Designing an antibody against the UPF0319 protein AKJ31_11590

The target is the UPF0319 protein AKJ31_11590 from Vibrio hepatarius, or possibly one domain of it. Its sequence is: MNMKISSLALATLCLSGNALAQVTVAVPDTIEVLVANGETPKLEGSLFDAHKSLVLPDGENQILFRYKPYFSQGNDRIIVESQAVLAKFDASETKLEFQLPEYRNEKQARQKLDKEQWRLLDDKGATVKLKQDLLLKDGMQVGRNYKQEVLEYNRRGGVASVYEPTSQAMRNAAATQGDTTPEEMLHFWYEKADKATKERFKQFVLESK

The binder is an antibody Fv, with heavy-chain and light-chain variable domains that start as: VH: QVQLQESGPGLVAPSQSLSITCTVSGFSLTDYEVNWVRQPPGKGLEWLGMITYTGTKVYNSALKSRLSISKDNSKSQVFLKMNSLHTDDTARYYCARVALPDEWYWGQGTTVTVSS VL: DIVLTQSPASLSASVGETVTITCRASGNVDDLLAWYQQKQGKSPQLLVYYADNLEDGVPSRFSGSGSGTQYSLKINSLQPDDFGSYYCQHSIIGYTFGGGTKLEIK

Predicted starting complex, target first:
């Protein structure tokens, strides 16, 4: 029932987008997507597919993921996990796929995994321009709330930040008053922004003519 | 462990078509892309194109009208076809896979001579 | 397409000399630039990746530098094994190689 939960952002209200108003990411089995645009990701495909598909809207997207290469050691499989990687990119009407670094063994992976570059390629083979950061947490790793951590990251304004998903606030503003003025919306969001975001916005305003 | 091997015709007449097969082992074509590169005698390397693990095909724009790349994942084979051969297409042809950051696993290459 | 122009096309140098090879891109390649060495009859071997990172096992007398559209490979104290051909390569869309630089013993 809730519009924000349905992920009908698929194209229903993508500003009259048609069937071409989406981005799909081919997700290999070594990638675990943790958050997509502030929500739990919905991957499409069967359990037995070589890769699953993550559907995103056109435009700016943010995903949080781990790269989890694995290595054979006798009869066992050893998995090495990256830190949680946050990526922001802009793409429209395309398929994206990962290009991932490889390691000879577990030791090399543990030394290099969080230091090496990965890429996204579009359906023309071009490297997608993106901003990325590591989403680090001191202490206990079990029970992390990745959605909350991404929300807090965005409020701090890191390099891979998007502005806070505003679906509830924007829907509330729209539902309360259909003709909320731009000035009212600017005040509303400014008051909700954290200190770092306010400082960046002030600079934007000073530089505007 | 990662191996690529090209198999091609050797000698081909001008205006005919070239077909080369790349057989891979040590990795799956559902996980990695394969690239085609050629090197004319005494000249530099020229990237021809690639097929990605999802099947996306990307070609060198100067050659796109004459190239076709395809694969058979179950047979671990990648195919290069080039139409309308010229003598300038004489080269050693390689299939290769990139491992980031920019390391290449090369096949041994196969020499193709285009001559009447 | 972003074209790579290497200079010089060929170079003669003596053992012990220091040489520099340049690679100019027709557009910004965002440090997605690598350097390779190719010995006659052999496949290219990676020397430098991401403009200035030395591949494991490559002697420290090799170094890469540059950004944007201008990149260089420097080889200090040339050794006999360093003679061969050198290529730059970018990976902005697919791959593109430079025309090569042939390094010959004087």
């Amino acid at each position: 029932m809730n519009m924000k939960i349905s992920s009908l952002a698929l194209a229903t209200l993508c500003l009259s987008g048609n069937a071409l108003a989406q981005v799909t990411v081919a997700v290999p089995d070594t990638i675990e997507v943790l958050v997509a645009n502030g929500e739990t990701p919905k991957l499409e495909g069967s359990l037995f597919d070589a890769h699953k598909s993550l559907v995103l809207p056109d435009g700016e997207n943010q995903i949080l993921f781990r790269y989890k290469p694995y290595f054979s050691q006798g009869n066992d499989r050893i998995i090495v996990e990256s830190q949680a990687v946050l990526a922001k990119f802009d793409a429209s009407e395309t398929k994206l796929e990962f290009q991932l670094p490889e390691y000879r063994n577990e030791k090399q992976a543990r030394q290099k995994l969080d230091k090496e570059q990965w890429r996204l390629l579009d359906d023309k083979g071009a490297t997608v321009k993106l901003k990325q950061d590591l989403l680090l947490k001191d202490g206990m790793q079990v029970g992390r709330n990745y959605k909350q951590e991404v929300l807090e990251y965005n409020r701090r304004g890191g390099v891979a930040s998007v502005y806070e998903p505003t679906s509830q606030a924007m829907r509330n503003a729209a539902a309360t008053q259909g003709d909320t003025t731009p000035e009212e919306m600017l005040h509303f969001w400014y008051e909700k922004a954290d200190k770092a975001t306010k400082e960046r916005f002030k600079q934007f305003v000073l530089e505007s003519k | 462990q990662v191996q690529l091997q090209e198999s091609g015709p050797g000698l081909v007449a001008p205006s005919q078509s070239l077909s080369i097969t790349c057989t891979v082992s040590g990795f799956s074509l559902t996980d990695y892309e394969v690239n085609w590169v050629r090197q004319p005698p005494g000249k530099g390397l020229e990237w021809l194109g690639m097929i990605t693990y999802t099947g996306t095909k990307v070609y060198n724009s100067a050659l796109k009208s004459r190239l076709s790349i395809s694969k058979d994942n179950s047979k671990s084979q990648v195919f290069l076809k080039m139409n309308s051969l010229h003598t300038d297409d004489t080269a050693r042809y390689y299939c290769a896979r990139v491992a980031l950051p920019d390391e290449w696993y090369w096949g041994q290459g196969t020499t193709v001579t285009v001559s009447s | 397409d972003i074209v790579l122009t290497q200079s010089p096309a060929s170079l003669s140098a003596s053992v012990g000399e220091t040489v520099t090879i340049t690679c100019r891109a027709s557009g910004n390649v965002d440090d997605l630039l690598a350097w390779y060495q190719q010995k006659q009859g052999k496949s290219p071997q990676l020397l430098v990746y991401y403009a200035d990172n030395l591949e494991d096992g490559v002697p420290s007398r090799f170094s890469g530098s540059g950004s944007g559209t201008q990149y260089s490979l420097k080889i200090n104290s040339l050794q006999p094994d360093d003679f061969g051909s050198y290529y730059c390569q970018h990976s902005i869309i697919g791959y593109t190689f430079g025309g090569g630089t042939k390094l010959e013993i004087k």

Numbering runs sequentially along each chain. The site spreads over strands and loops of the target, chiefly K95 to E102 and Q117 to K129, together with H51 and the stretch around A26. None of these antibodies has been made or tested, so structures and outcomes alike are predictions. Each candidate is built from the best design so far, called the reference, and compared with it.

Q: Heavy-chain D102 forms a salt bridge with target R119, and light-chain Y95 hydrogen-bonds to target Q99. What consequence do heavy-chain D102Y and light-chain Y95D together have for binding?

A: Predicted binding becomes far weaker, and the antibody cannot be placed reliably on the target. Both polar links are probably disrupted, but this candidate cannot apportion the blame.

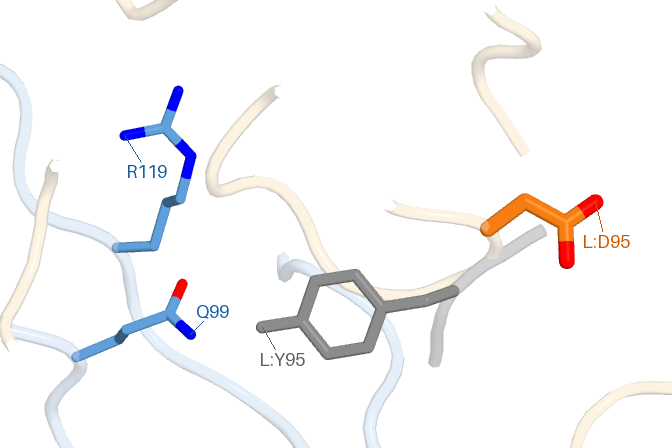
Light-chain Y95D near target Q99 and R119, with the old side chain gray, the new one orange and target residues blue. Only one of the repeated predictions is pictured each time, with dashes for its possible hydrogen bonds; some don't hold up in repeat predictions, and the text doesn't count them.

Q: Light-chain Y50 rests against target Q117. Were the binder to carry Y50W, how would it fare?

A: Likely worse than the reference. Tryptophan still meets Q117, but heavy-chain D102 loses its salt bridge to target R119, and heavy-chain L100 leaves target P101. The larger ring may nudge the heavy-chain CDR3 loop out of position.

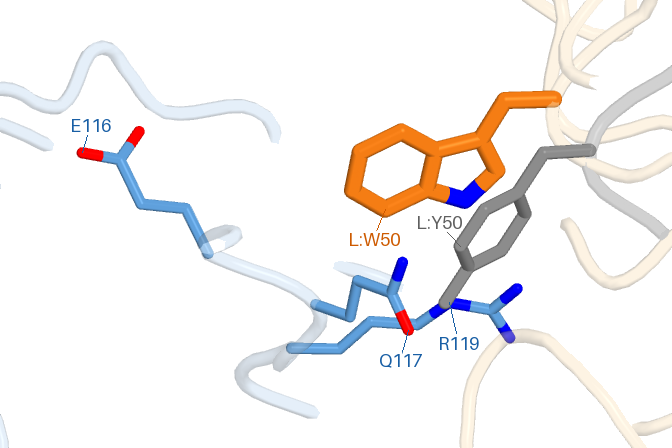
Light-chain Y50W with target E116, Q117 and R119.

Q: Light-chain Y95 offers its hydrogen bond to target Q99. Can you say what Y95T alone does to the interaction?

A: It greatly loosens the predicted interaction, leaving no dependable bound arrangement. Threonine has a hydroxyl too but, like aspartate, is probably too short to stand in for tyrosine.

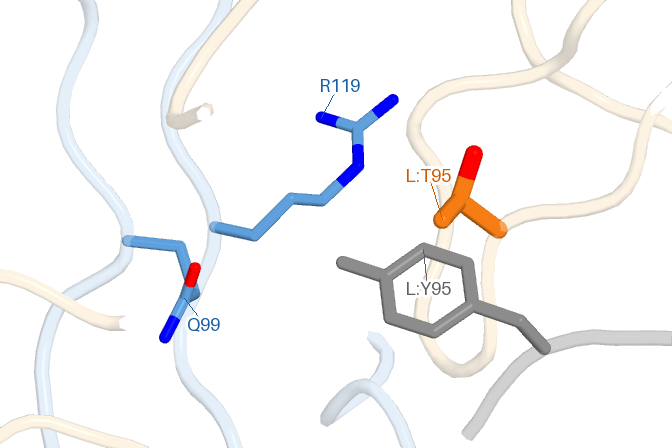
Light-chain Y95T with target Q99 and R119.

Q: Heavy-chain Y53 lies against target A26, H51 and E97 and hydrogen-bonds to the backbone of A26 and F98. Would the Y53F variant be expected to bind less well than the reference?

A: Yes, much weaker binding is predicted, and the modelled complex becomes uncertain. Phenylalanine lacks only the hydroxyl, which suggests that hydrogen bonding to the target backbone anchors this ring.

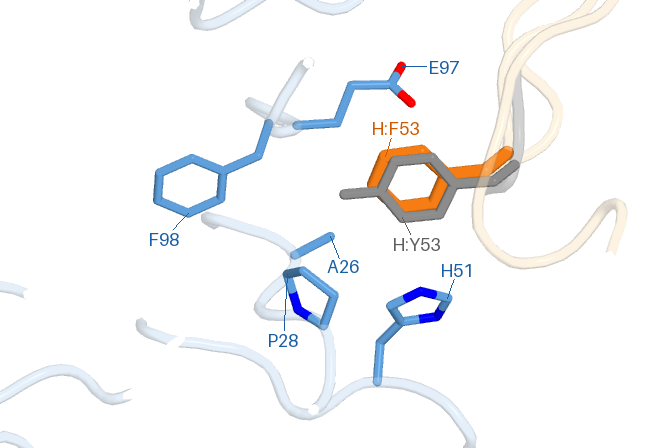
Heavy-chain Y53F with target A26, P28, H51, E97 and F98.

Q: Light-chain I93 touches target A126. Does I93V weaken predicted binding?

A: No, it is predicted to strengthen it, and this candidate becomes the reference. Valine keeps the A126 contact, while heavy-chain T56 gains a hydrogen bond to target E97. The smaller side chain may let the antibody settle more comfortably.

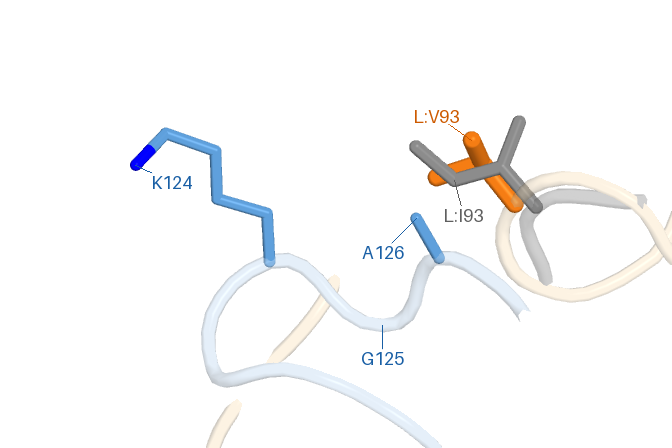
Light-chain I93V with target K124, G125 and A126.

Q: Light-chain L32 sits against target T127. In your view, is L32F a gain or a loss for binding?

A: Seemingly neither; the prediction is a wash, and leucine stays. Phenylalanine reaches target R119 as well as T127, but heavy-chain V58 loses touch with target G125, so the changes may cancel.

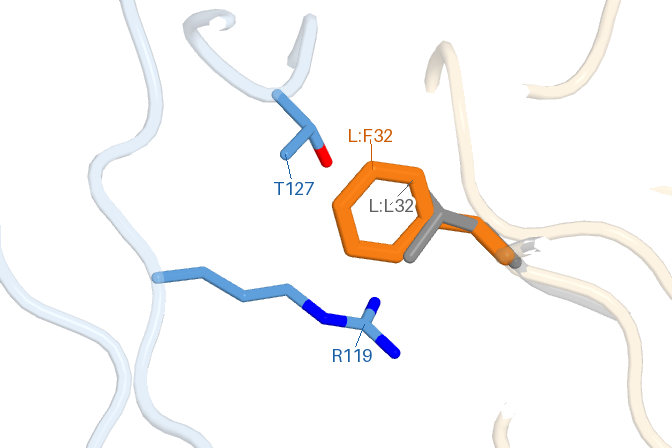
Light-chain L32F with target R119 and T127.

Q: Light-chain G94 pairs with target G125 through a hydrogen bond between their backbones. What consequence does G94Y have?

A: Computed binding becomes far weaker, with no convincing placement on the target. Such a close backbone approach may leave no room for a side chain, or may need a bend that glycine adopts most easily.

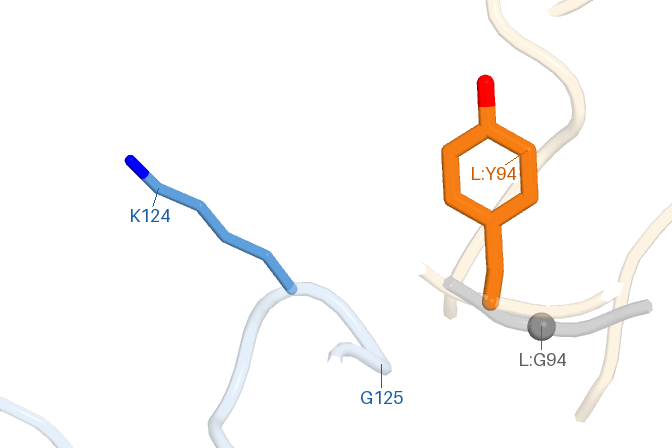
Light-chain G94Y with target K124 and G125.

Q: Return to light-chain L32, which contacts target T127. Were the binder to carry L32S, how would it fare?

A: Likely worse than the reference. Serine makes no lasting contact with the target in the model. Since leucine and phenylalanine perform alike, the position seems to need enough nonpolar bulk to reach T127.

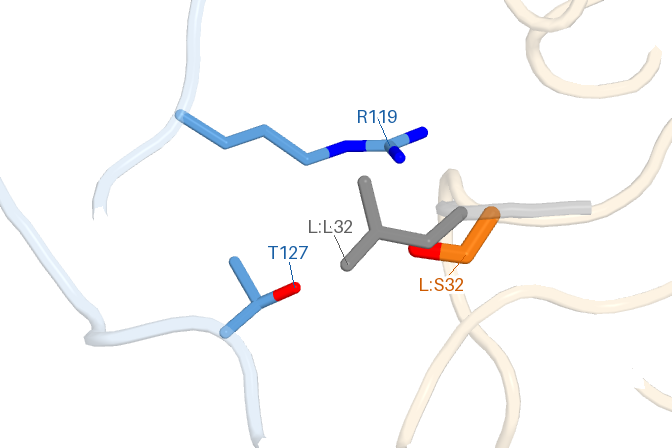
Light-chain L32S with target R119 and T127.

Q: Heavy-chain D102 pairs its negative charge with target R119. Can you say what D102S does to the interaction?

A: It loosens the modelled interaction. Serine finds no stable partner on the target, and the missing salt bridge is the likely cost.

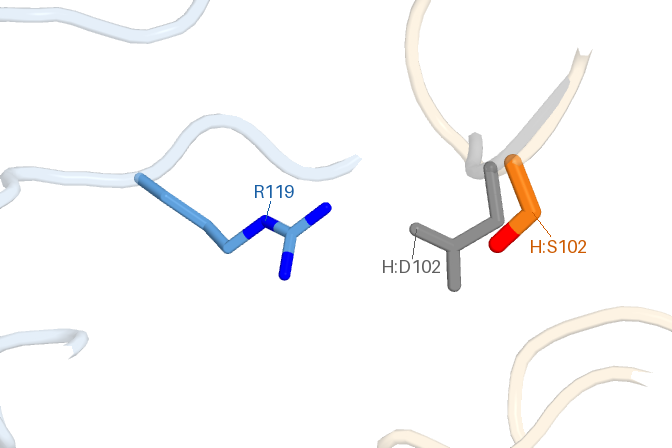
Heavy-chain D102S with target R119.

Q: In the reference, light-chain D30 forms a salt bridge with target K129. Would the D30Y variant be expected to bind less well?

A: Yes, weaker binding is predicted. Tyrosine only grazes K129, apparently a poor exchange for the attraction of opposite charges.

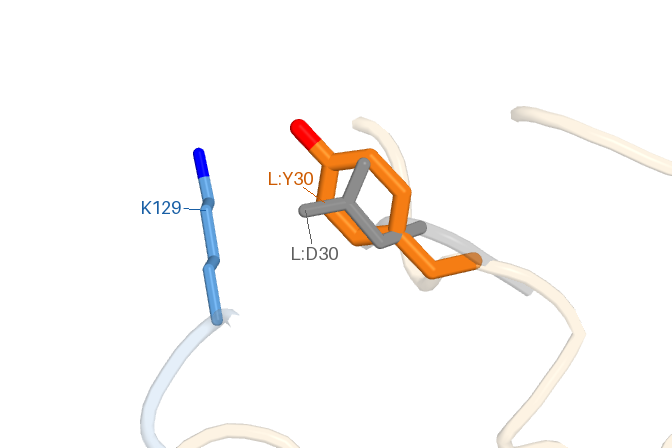
Light-chain D30Y with target K129.

Q: Heavy-chain Y32 brushes target E102, while heavy-chain P101 has no consistent contact with the target. Do Y32S and P101L together weaken computed binding?

A: Yes, they are predicted to. The serine hydrogen-bonds to E102, and the leucine meets target P101 and Q117. Gains elsewhere include a salt bridge from heavy-chain E103 to target R104. However, heavy-chain T56 lets go of target K95 and D123, and light-chain D30 of target K129. The antibody may shift at the expense of more useful contacts, though neither substitution can be singled out.

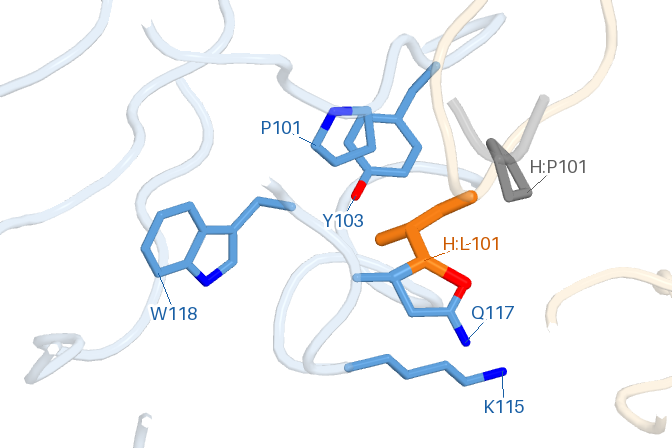
Heavy-chain P101L with target P101, Y103, K115, Q117 and W118.

Q: Light-chain G94 holds the backbone of target G125. Would you judge G94K a gain or a loss for binding?

A: Seemingly a large loss, with no trustworthy complex predicted. Flexible lysine fares as poorly as aromatic tyrosine, supporting the idea that this position needs glycine's small size or backbone freedom.

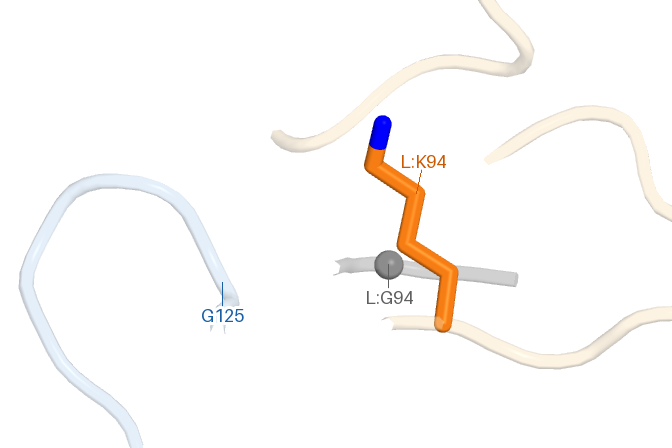
Light-chain G94K with target G125.

Q: Heavy-chain T54 nestles among target H51, K95 and E97, hydrogen-bonding to K95 and E97, and light-chain V93 touches target A126. What consequence do heavy-chain T54D and light-chain V93L have together?

A: Predicted binding becomes far weaker, and the new contacts cannot be read with confidence. Aspartate may be repelled by E97, and leucine may fit poorly where valine outperforms isoleucine. Either or both could be responsible.

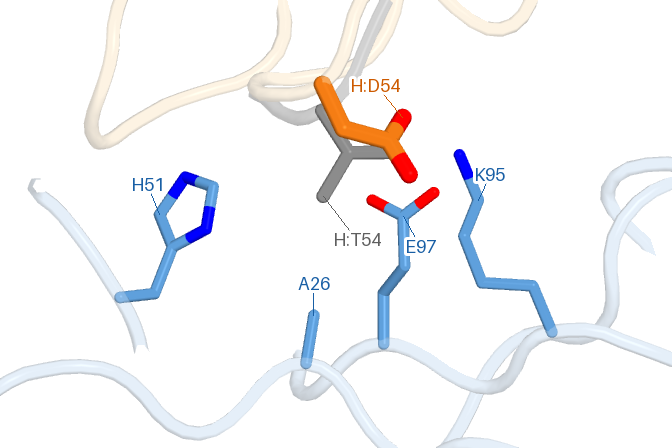
Heavy-chain T54D, laid onto the earlier design's pose, with target A26, H51, K95 and E97.

Q: The backbone of light-chain I92 hydrogen-bonds to that of target T127. Were the binder to carry I92Y, how would it fare?

A: Likely better than the reference, which it replaces. In the model the backbone pairing persists and further hydrogen bonding to T127 appears, again involving backbone, while heavy-chain L100 loses contact with target W118. Tyrosine may help seat the loop, but the contacts show no clear role for its ring.

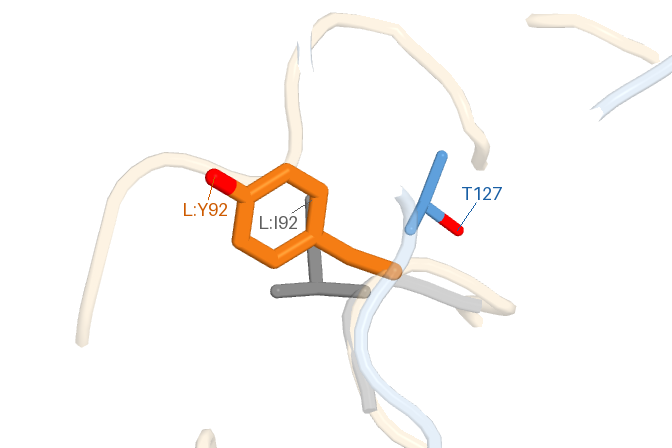
Light-chain I92Y with target T127.

Q: Heavy-chain E33 hydrogen-bonds to target Q99. Can you say what E33L does to the interaction?

A: Nothing notable; the predicted interaction holds, and glutamate stays. Leucine only skims target Q99 and L121, and light-chain D30 loses its bridge to target K129. New packing of heavy-chain Y53 against target F98, and of heavy-chain L100 against target W118, may compensate.

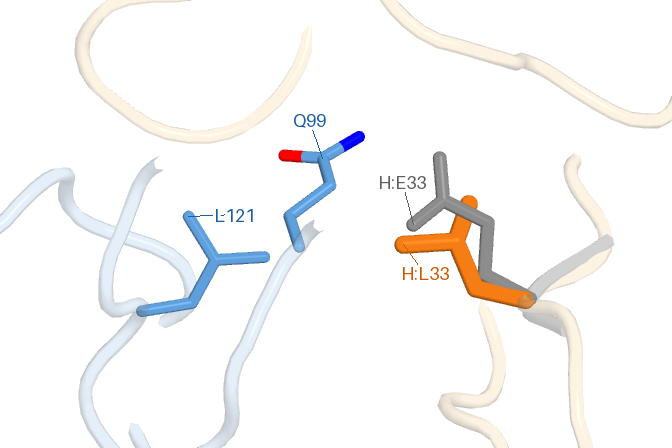
Heavy-chain E33L with target Q99 and L121.

Q: Heavy-chain D31 makes glancing contact with target H51, while heavy-chain Y53 lies against target H51 and E97 and hydrogen-bonds to the F98 backbone. Would a variant with D31R and Y53W be expected to bind less well?

A: No; better binding is predicted, and both substitutions are kept. Arginine forms a salt bridge with target D29 and lies against target Y70, hydrogen-bonding to it. Tryptophan keeps the F98 backbone bond and covers target A26, P28, H51 and E97. Heavy-chain T54 gains contact with H51, while heavy-chain T30 loses its backbone hydrogen bond to that residue. Like tyrosine, and unlike phenylalanine, tryptophan can donate a hydrogen bond, which may explain why it fits here. The gain can be credited only to the pair.

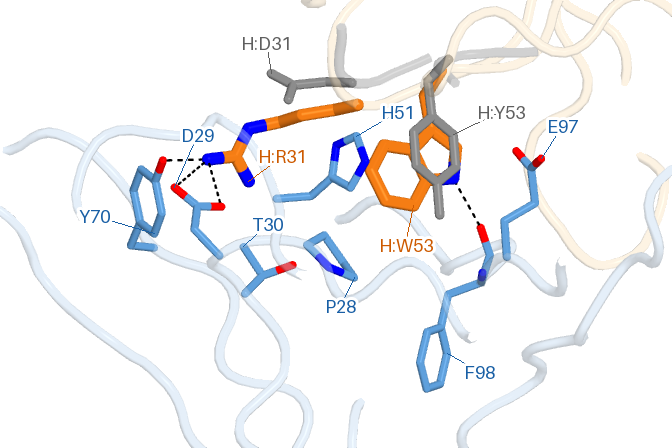
Heavy-chain Y53W and D31R with target P28, D29, T30, H51, Y70, E97 and F98.

This candidate is the best overall and is predicted to bind far better than the starting design. It carries heavy-chain D31R and Y53W and light-chain I92Y and I93V: VH: QVQLQESGPGLVAPSQSLSITCTVSGFSLTRYEVNWVRQPPGKGLEWLGMITWTGTKVYNSALKSRLSISKDNSKSQVFLKMNSLHTDDTARYYCARVALPDEWYWGQGTTVTVSS VL: DIVLTQSPASLSASVGETVTITCRASGNVDDLLAWYQQKQGKSPQLLVYYADNLEDGVPSRFSGSGSGTQYSLKINSLQPDDFGSYYCQHSYVGYTFGGGTKLEIK

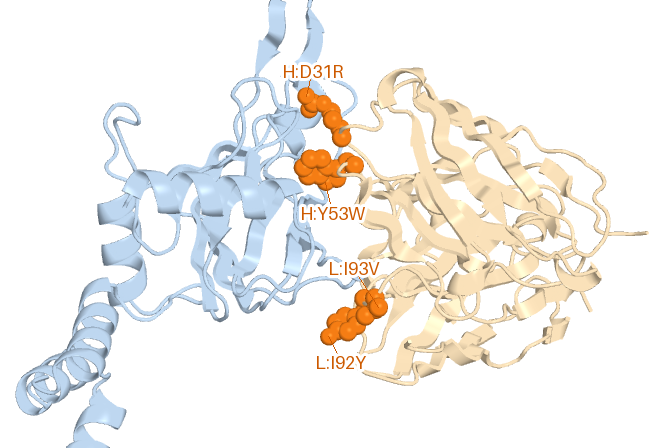
The whole final complex, with the target pale blue, the binder pale orange and the side chains that differ from the start as orange spheres.

On the heavy chain, the predictions favor an aromatic residue at position 53 that can donate a hydrogen bond to the target's F98 backbone. The best combination tried is tryptophan there with arginine at 31, which reaches target D29 and Y70. Threonines at 52, 54 and 56 supply hydroxyls to the patch formed by target K95 and E97. Aspartate at 102 is favored opposite target R119, whereas position 33 accepts glutamate or leucine. Heavy-chain R97 and L100 also sit in the interface, but no candidate probes their importance.

On the light chain, the predictions favor a CDR3 loop whose backbone pairs with target G125 and T127, with tyrosine at 92, valine at 93, glycine at 94 and a tyrosine at 95 that reaches target Q99. Position 32 suits a sizable nonpolar side chain, and position 30 prefers aspartate to tyrosine, although its salt bridge is absent from the final model.

The predictions argue most strongly against adding a side chain at light-chain 94, shortening light-chain Y95 or removing the hydrogen-bond donor at heavy-chain 53. They also disfavor tryptophan at light-chain 50 and serine at light-chain 32 or heavy-chain 102. Heavy-chain T54D with light-chain V93L, and heavy-chain Y32S with P101L, are best avoided as pairs, their separate effects being unknown.